Designing a minibinder for FimE

The binder covers a varied surface of FimE, the type 1 fimbriae regulatory protein of Escherichia coli. This surface takes in an extended stretch near the N terminus, a patch rich in arginine and histidine, and a helical face with exposed nonpolar side chains. All structures and binding outcomes here are computed predictions, with nothing measured in a laboratory.

Target sequence: MSKRRYLTGKEVQAMMQAVCYGATGARDYCLILLAYRHGMRISELLDLHYQDLDLNEGRINIRRLKNGFSTVHPLRFDEREAVERWTQERANWKGADRTDAIFISRRGSRLSRQQAYRIIRDAGIEAGTVTQTHPHMLRHACGYELAERGADTRLIQDYLGHRNIRHTVRYTASNAARFAGLWERNNLINEKLKREEV

Starting binder, 69 residues: QPPPLFSVETFLLLVSLFSDDGDDDDEFDGEYFLELRVDLGDGKWLYAIIRRKKKKVRVEFFPPNYFDR

Predicted starting complex, target first:
């Protein structure tokens, strides 16, 4: 049976490796990593500013557009490294001081949706993904990976900012602790082993 | 290798996620899908395929023996 597949976590990793040595590699690596790890919509990612990041405490504040919930997620060590590497390079880009947006073009302006689409599409082509990639597939890949790891369904929903129309709840800094360990689990394998032992 | 097994609740979340709630996705002209199993309880399950093409999502269910080779 011939299948065209969603984007897997291994394919996302391949995309990040494909871009990391390019002329804009530090930016593009960081862009893909944050979009995937946090399931960010492209507009949310491109609206990320320095004030949304707390590298000392390892937190990212994800502001919601429209009626969504703002969430605070932990930043893992590899994400902090990627952000630090990118922002060190960013400081050397012409016009970088025009904006506090994390992701900028080579001309210093905020990175556009179209530029981000091209970055992600080209990364997918270079990595040899089975389908043409686009930014929203990274959010889908995040949700699927967390589900496959056995994370609680309600926790995944809240982490992705997937709106529950019956509840509007603002998340605080304490909500970051709620998501602690979400990416550390390998619950699918462990749950299967436990079931077979019973 | 069989597709992952998810609860009905998790399956519904994935369908909702694939349905895209109208954010900034505008000119993707490709098609992709997710293959999984849905746990109905009591040892019963179904294959499911969630397909997305141009923001349209379709779901198909198949019994466990549908894809016997």
């Amino acid at each position: 049976m011939s299948k065209r597949r969603y984007l897997t976590g291994k394919e996302v990793q391949a995309m990040m490796q494909a871009v990391c040595y390019g002329a804009t590699g530090a930016r593009d690596y960081c862009l893909i990593l944050l979009a995937y790890r946090h399931g960010m919509r492209i507009s949310e990612l491109l609206d990320l500013h320095y004030q949304d990041l707390d590298l000392n405490e390892g937190r990212i504040n994800i502001r919601r557009l429209k009626n969504g919930f703002s969430t605070v997620h932990p930043l893992r060590f590899d994400e902090r490294e990627a952000v630090e590497r990118w922002t060190q390079e960013r400081a050397n880009w012409k016009g970088a001081d025009r904006t506090d947006a994390i992701f900028i073009s080579r001309r210093g302006s905020r990175l556009s949706r179209q530029q981000a689409y091209r970055i992600i599409r080209d990364a997918g082509i270079e990595a040899g993904t089975v389908t043409q990639t686009h930014p929203h597939m990274l959010r889908h890949a995040c949700g699927y990976e967390l589900a496959e790891r056995g994370a609680d369904t309600r926790l995944i929903q809240d982490y992705l900012g997937h709106r529950n129309i019956r509840h509007t709840v603002r998340y605080t800094a304490s909500n970051a602790a709620r998501f602690a360990g979400l990416w550390e689990r390998n619950n699918l394998i462990n749950e299967k082993l436990k079931r077979e032992e019973v | 290798q069989p597709p992952p097994l998810f609860s009905v609740e998790t399956f519904l979340l994935l369908v909702s996620l694939f349905s895209d709630d109208g954010d900034d996705d505008d000119e993707f002209d490709g098609e992709y899908f997710l293959e999984l199993r849905v746990d109905l309880g009591d040892g019963k399950w179904l294959y499911a395929i969630i397909r997305r093409k141009k923001k349209k999502v379709r779901v198909e269910f198949f019994p466990p023996n549908y894809f016997d080779r």

The binder lays its first helix on the helical face, runs an acidic loop across the basic patch, and pairs its first strand with the N-terminal stretch. Each round starts from the running best and is compared with it.

1. Q: What does S16H/D24W/Y32I do to the starting design?

A: It ranks lower and is set aside. In the binder's loop, W24 trades contacts with target I42 and Y117 for H136 and H140. Binder positions 16 and 32 lose their hydrogen bonds to target H162 and H140, respectively. The lost polar contacts may outweigh the new packing, but no single change can be blamed.

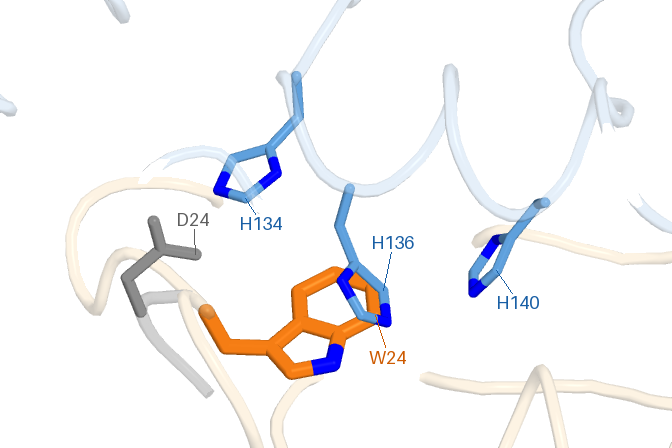
D24W near target H134, H136 and H140, with the old binder laid onto the new pose, the old side chain gray, the new one orange and target residues blue. Here and below, any dashes link polar atoms that lie close in one sampled model; the text goes by what most predictions agree on, which may be fewer bonds.

2. Q: How does E27L/F33Y fare?

A: It is predicted to bind more tightly and becomes the running best. Binder loop residue E27 has no steady partner, whereas L27 rests against target Q114 and Y117 and makes a backbone hydrogen bond to Y117. On the binder's strand, Y33 keeps the backbone pairing with target Y6 but loses that with R4. Leucine's added packing is a plausible cause, though neither change is tested alone.

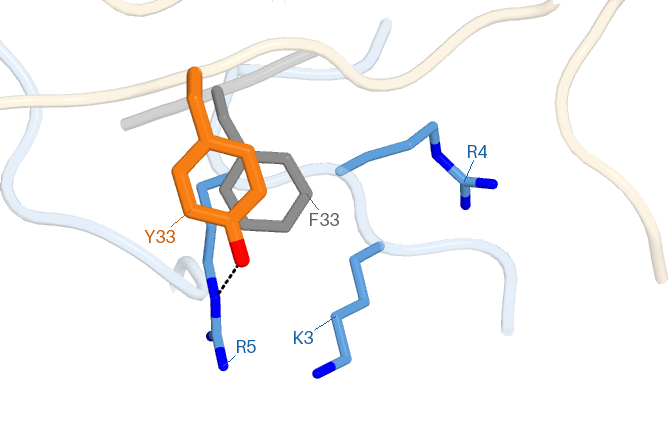
F33Y beside target K3, R4 and R5.

3. Q: What follows from F18L/F28Y?

A: The ranking barely moves, so the running best stays. In the binder's helix, L18 still meets target H140. In its loop, Y28 keeps target Q132 and H134 but loses Y117. Both replacements seem to preserve enough of the original packing.

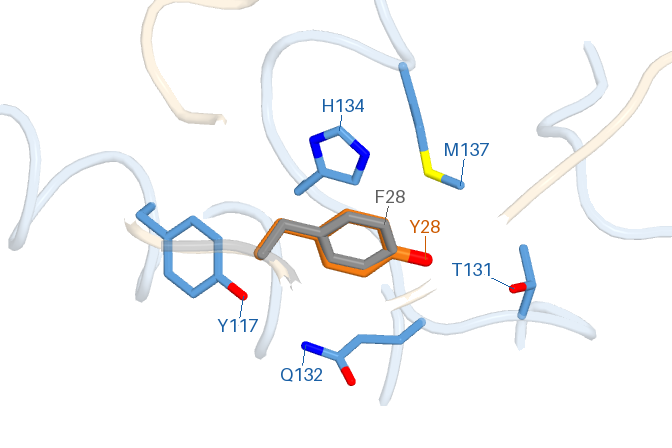
F28Y among target Y117, Q132 and H134, with the old binder laid onto the new pose.

4. Q: Where does D23E/E35K/R52S rank?

A: Far lower, and it is discarded. Binder D23 hydrogen-bonds to target I42, S43 and R113, while the longer E23 only leans on R113. The two strand changes remove contacts with target M1 and H140, and the pose shifts. Aspartate's short reach may suit this site, but the three changes cannot be separated.

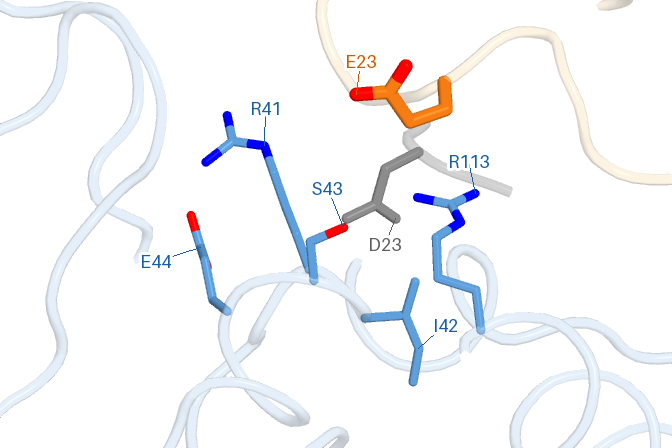
D23E near target I42, S43 and R113.

5. Q: What is the effect of D20S/Y32V?

A: Binding is predicted to be weaker, and neither change is kept. Serine cannot make binder D20's salt bridges to target R41 and R139, although binder D21 picks them up. Binder V32 retains only target M137, losing H134 and H140. As in round 1, a smaller residue at 32 accompanies a drop, which suggests that tyrosine's reach and hydroxyl matter.

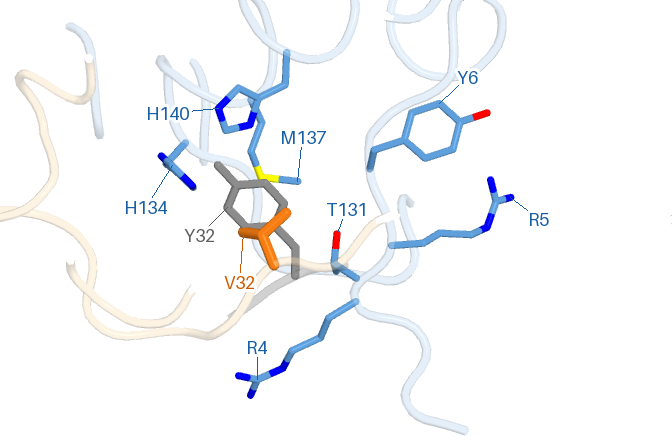
Y32V near target Y6, H134, M137 and H140.

6. Q: How does Y33F/E35I/R52K compare?

A: It ranks about level and is not carried forward. Binder F33 keeps the backbone pairing with target Y6, and binder K52 still lies against target H140. Binder I35 loses the contact with target M1 and only grazes Y144. The conservative changes at 33 and 52 appear to preserve those residues' roles.

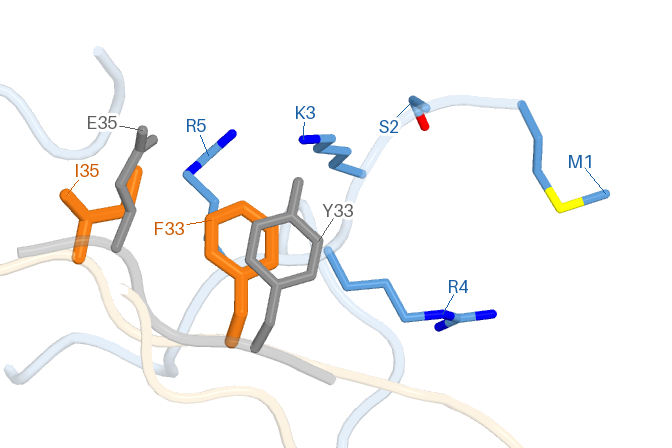
Y33F/E35I beside target residues M1 through R5.

7. Q: What happens with S16A?

A: Predicted binding is essentially unchanged, as is the running best. The binder's helix loses a hydroxyl that bonds to target H162, but the backbone of A16 bonds to that histidine instead. The hydroxyl therefore looks dispensable.

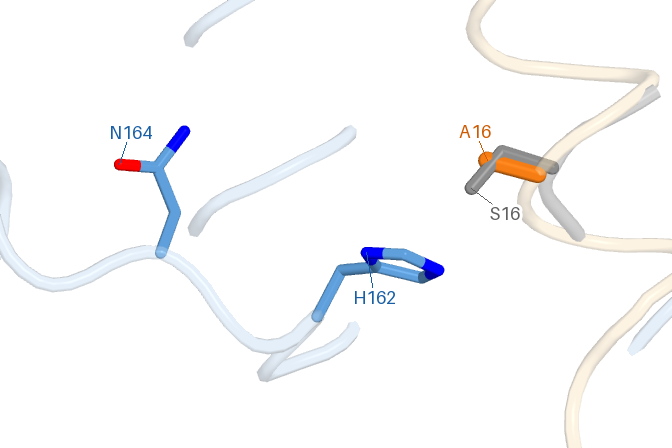
S16A beside target H162 and N164.

8. Q: What does F18W do?

A: The design ranks slightly higher and becomes the running best. Binder W18 keeps the helix's contact with target H140 and also reaches target Y6. The larger ring system probably helps by spanning both residues, though round 3 suggests that leucine is enough for the histidine contact.

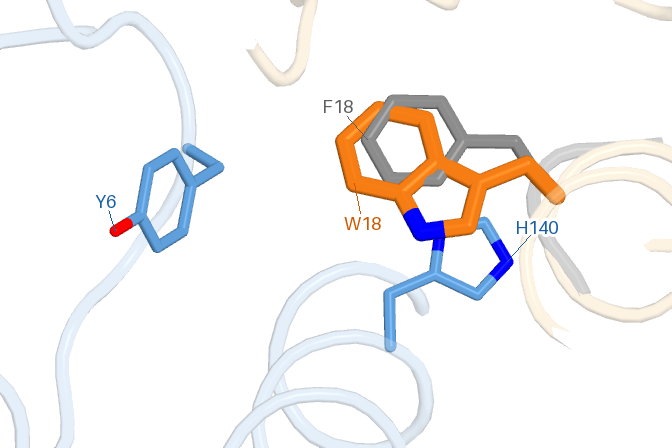
F18W with target Y6 and H140.

9. Q: How does D20E turn out?

A: It is a near tie, so the binder keeps D20. Glutamate preserves both salt bridges to target R41 and R139, while its hydrogen bonding moves from target H136 and H140 to H162. Charge seems to matter more than length at this loop position.

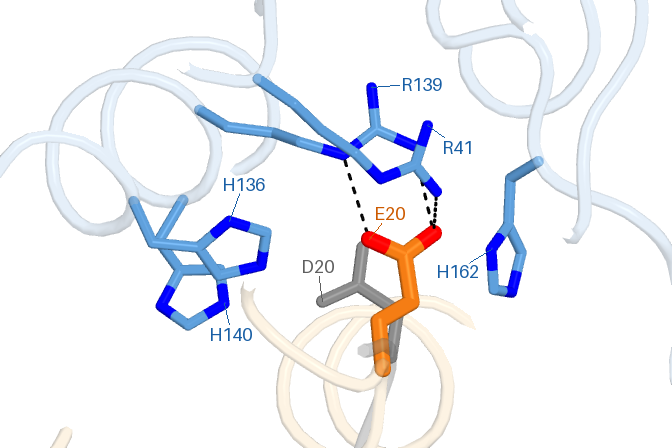
D20E among target R41, H136, R139, H140 and H162.

10. Q: What comes of F28Y alone?

A: The rank is about the same, and the change is dropped. Binder Y28 again touches target Q132 and H134 while losing Y117. The added hydroxyl gains no hydrogen bond to the target, so the ring probably does the work.

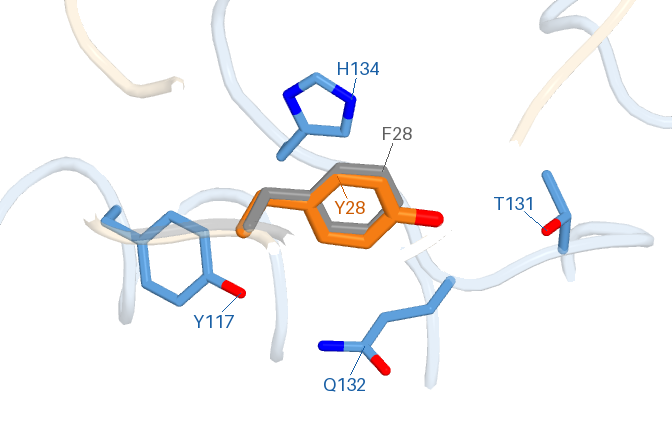
F28Y near target Y117, T131, Q132 and H134.

11. Q: How does the design respond to D26Q?

A: It is predicted to bind far more weakly, and the running best stands. Binder loop residue D26 forms a salt bridge with target R113, whereas neutral Q26 finds no lasting partner. Binder D20 also loses its hydrogen bonds to target H136 and H140, hinting that the bridge helps position the wider loop.

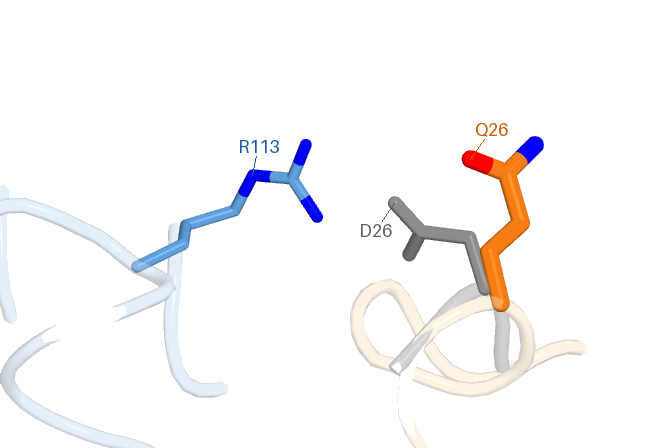
D26Q with target R113.

12. Q: And what about D26L?

A: This ranks lower, so the binder retains D26. Leucine likewise forfeits the bridge to target R113, and binder D20 loses the same hydrogen bonds. With polar and nonpolar replacements both falling behind, the missing negative charge is the likely cause. The contacts do not clearly explain why glutamine costs more.

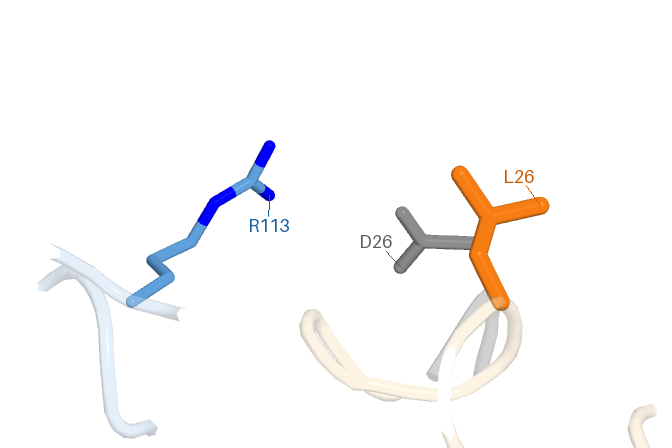
D26L with target R113.

13. Q: What is the result of L5W?

A: Predicted binding weakens, and the change is left behind. Neither side chain at this position in the binder's opening loop steadily touches the target. Contacts shift elsewhere, including the loss of binder T10's hydrogen bond to target T153, but there is no direct explanation.

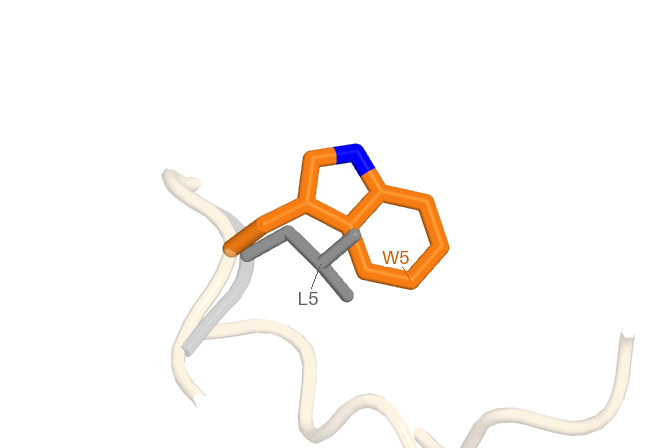
L5W, with the old binder laid onto the new pose and no target residue close enough to draw.

14. Q: Where does L13F/S16A/D20E land?

A: It ranks slightly higher, and all three changes enter the running best. In the binder's helix, F13 covers target T153, I156 and Q157 as leucine does, while A16 only brushes target H162. Binder E20 keeps both salt bridges and hydrogen-bonds to that histidine. Since S16A and D20E each make little difference alone, a better fit by phenylalanine is plausible, but so is a joint effect.

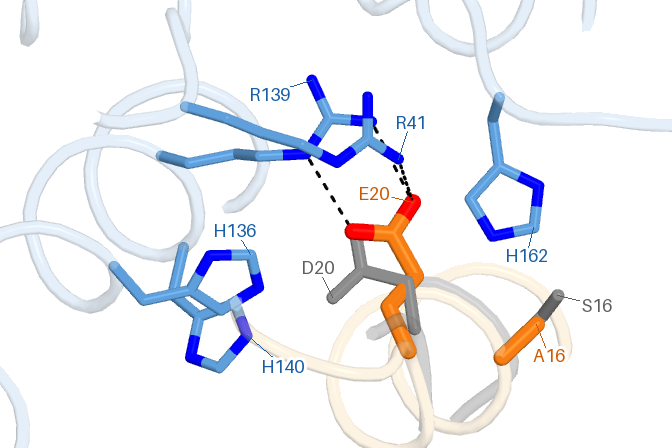
S16A/D20E near target R41, R139 and H162.

15. Q: How does P4A fare?

A: It is predicted to bind more tightly and becomes the running best. In the binder's opening loop, A4 touches target E148 just as proline does, and binder F13 now also reaches target L160. Freeing the backbone from proline's ring may let the helix settle, though the contact at position 4 does not itself explain the gain.

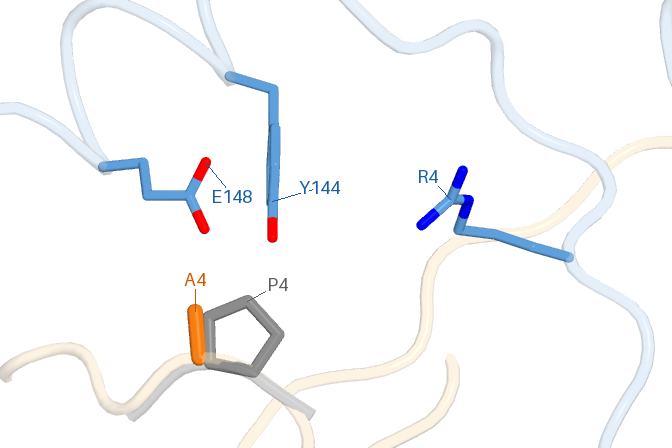
P4A near target R4, Y144 and E148.

The overall best design carries P4A/L13F/S16A/F18W/D20E/E27L/F33Y. It ranks far higher than the start, and its interface is predicted with confidence.

Final sequence: QPPALFSVETFLFLVALWSEDGDDDDLFDGEYYLELRVDLGDGKWLYAIIRRKKKKVRVEFFPPNYFDR

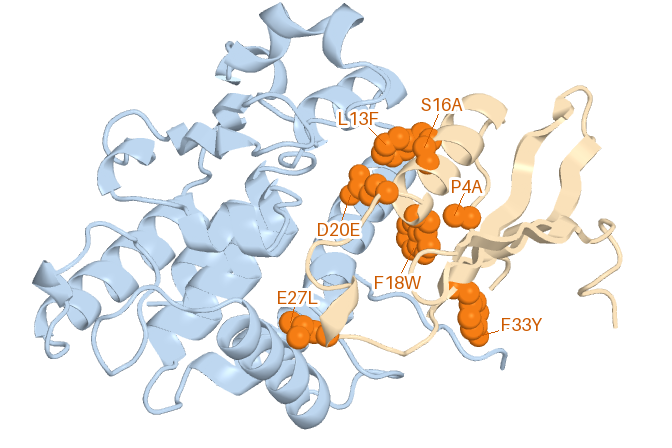
The final complex, with the target pale blue, the binder pale orange and side chains that differ from the start as orange spheres.

On FimE's basic patch, the predictions favor an acidic binder loop. The clearest case is binder D26 opposite target R113. Either acid serves at binder position 20, facing target R41 and R139, while aspartate seems preferable at 23, beside target I42 and S43. Binder D24 adds hydrogen bonds to target H134 and H136.

Around that loop, the predictions favor nonpolar and aromatic binder residues: F13 on the helical face, W18 across target Y6 and H140, L27 against target Y117, phenylalanine or tyrosine at 28 and 33, and Y32 reaching target H140. Alanine is preferred to proline at 4. Support for the choices at 13, 23, 24, 27, 32 and 33 comes only from combined changes.

The predictions argue against removing the charge at binder position 26 or placing tryptophan at 5. Less certainly, they also disfavor neutralizing 20, lengthening 23, putting a bulky ring at 24 and shrinking 32.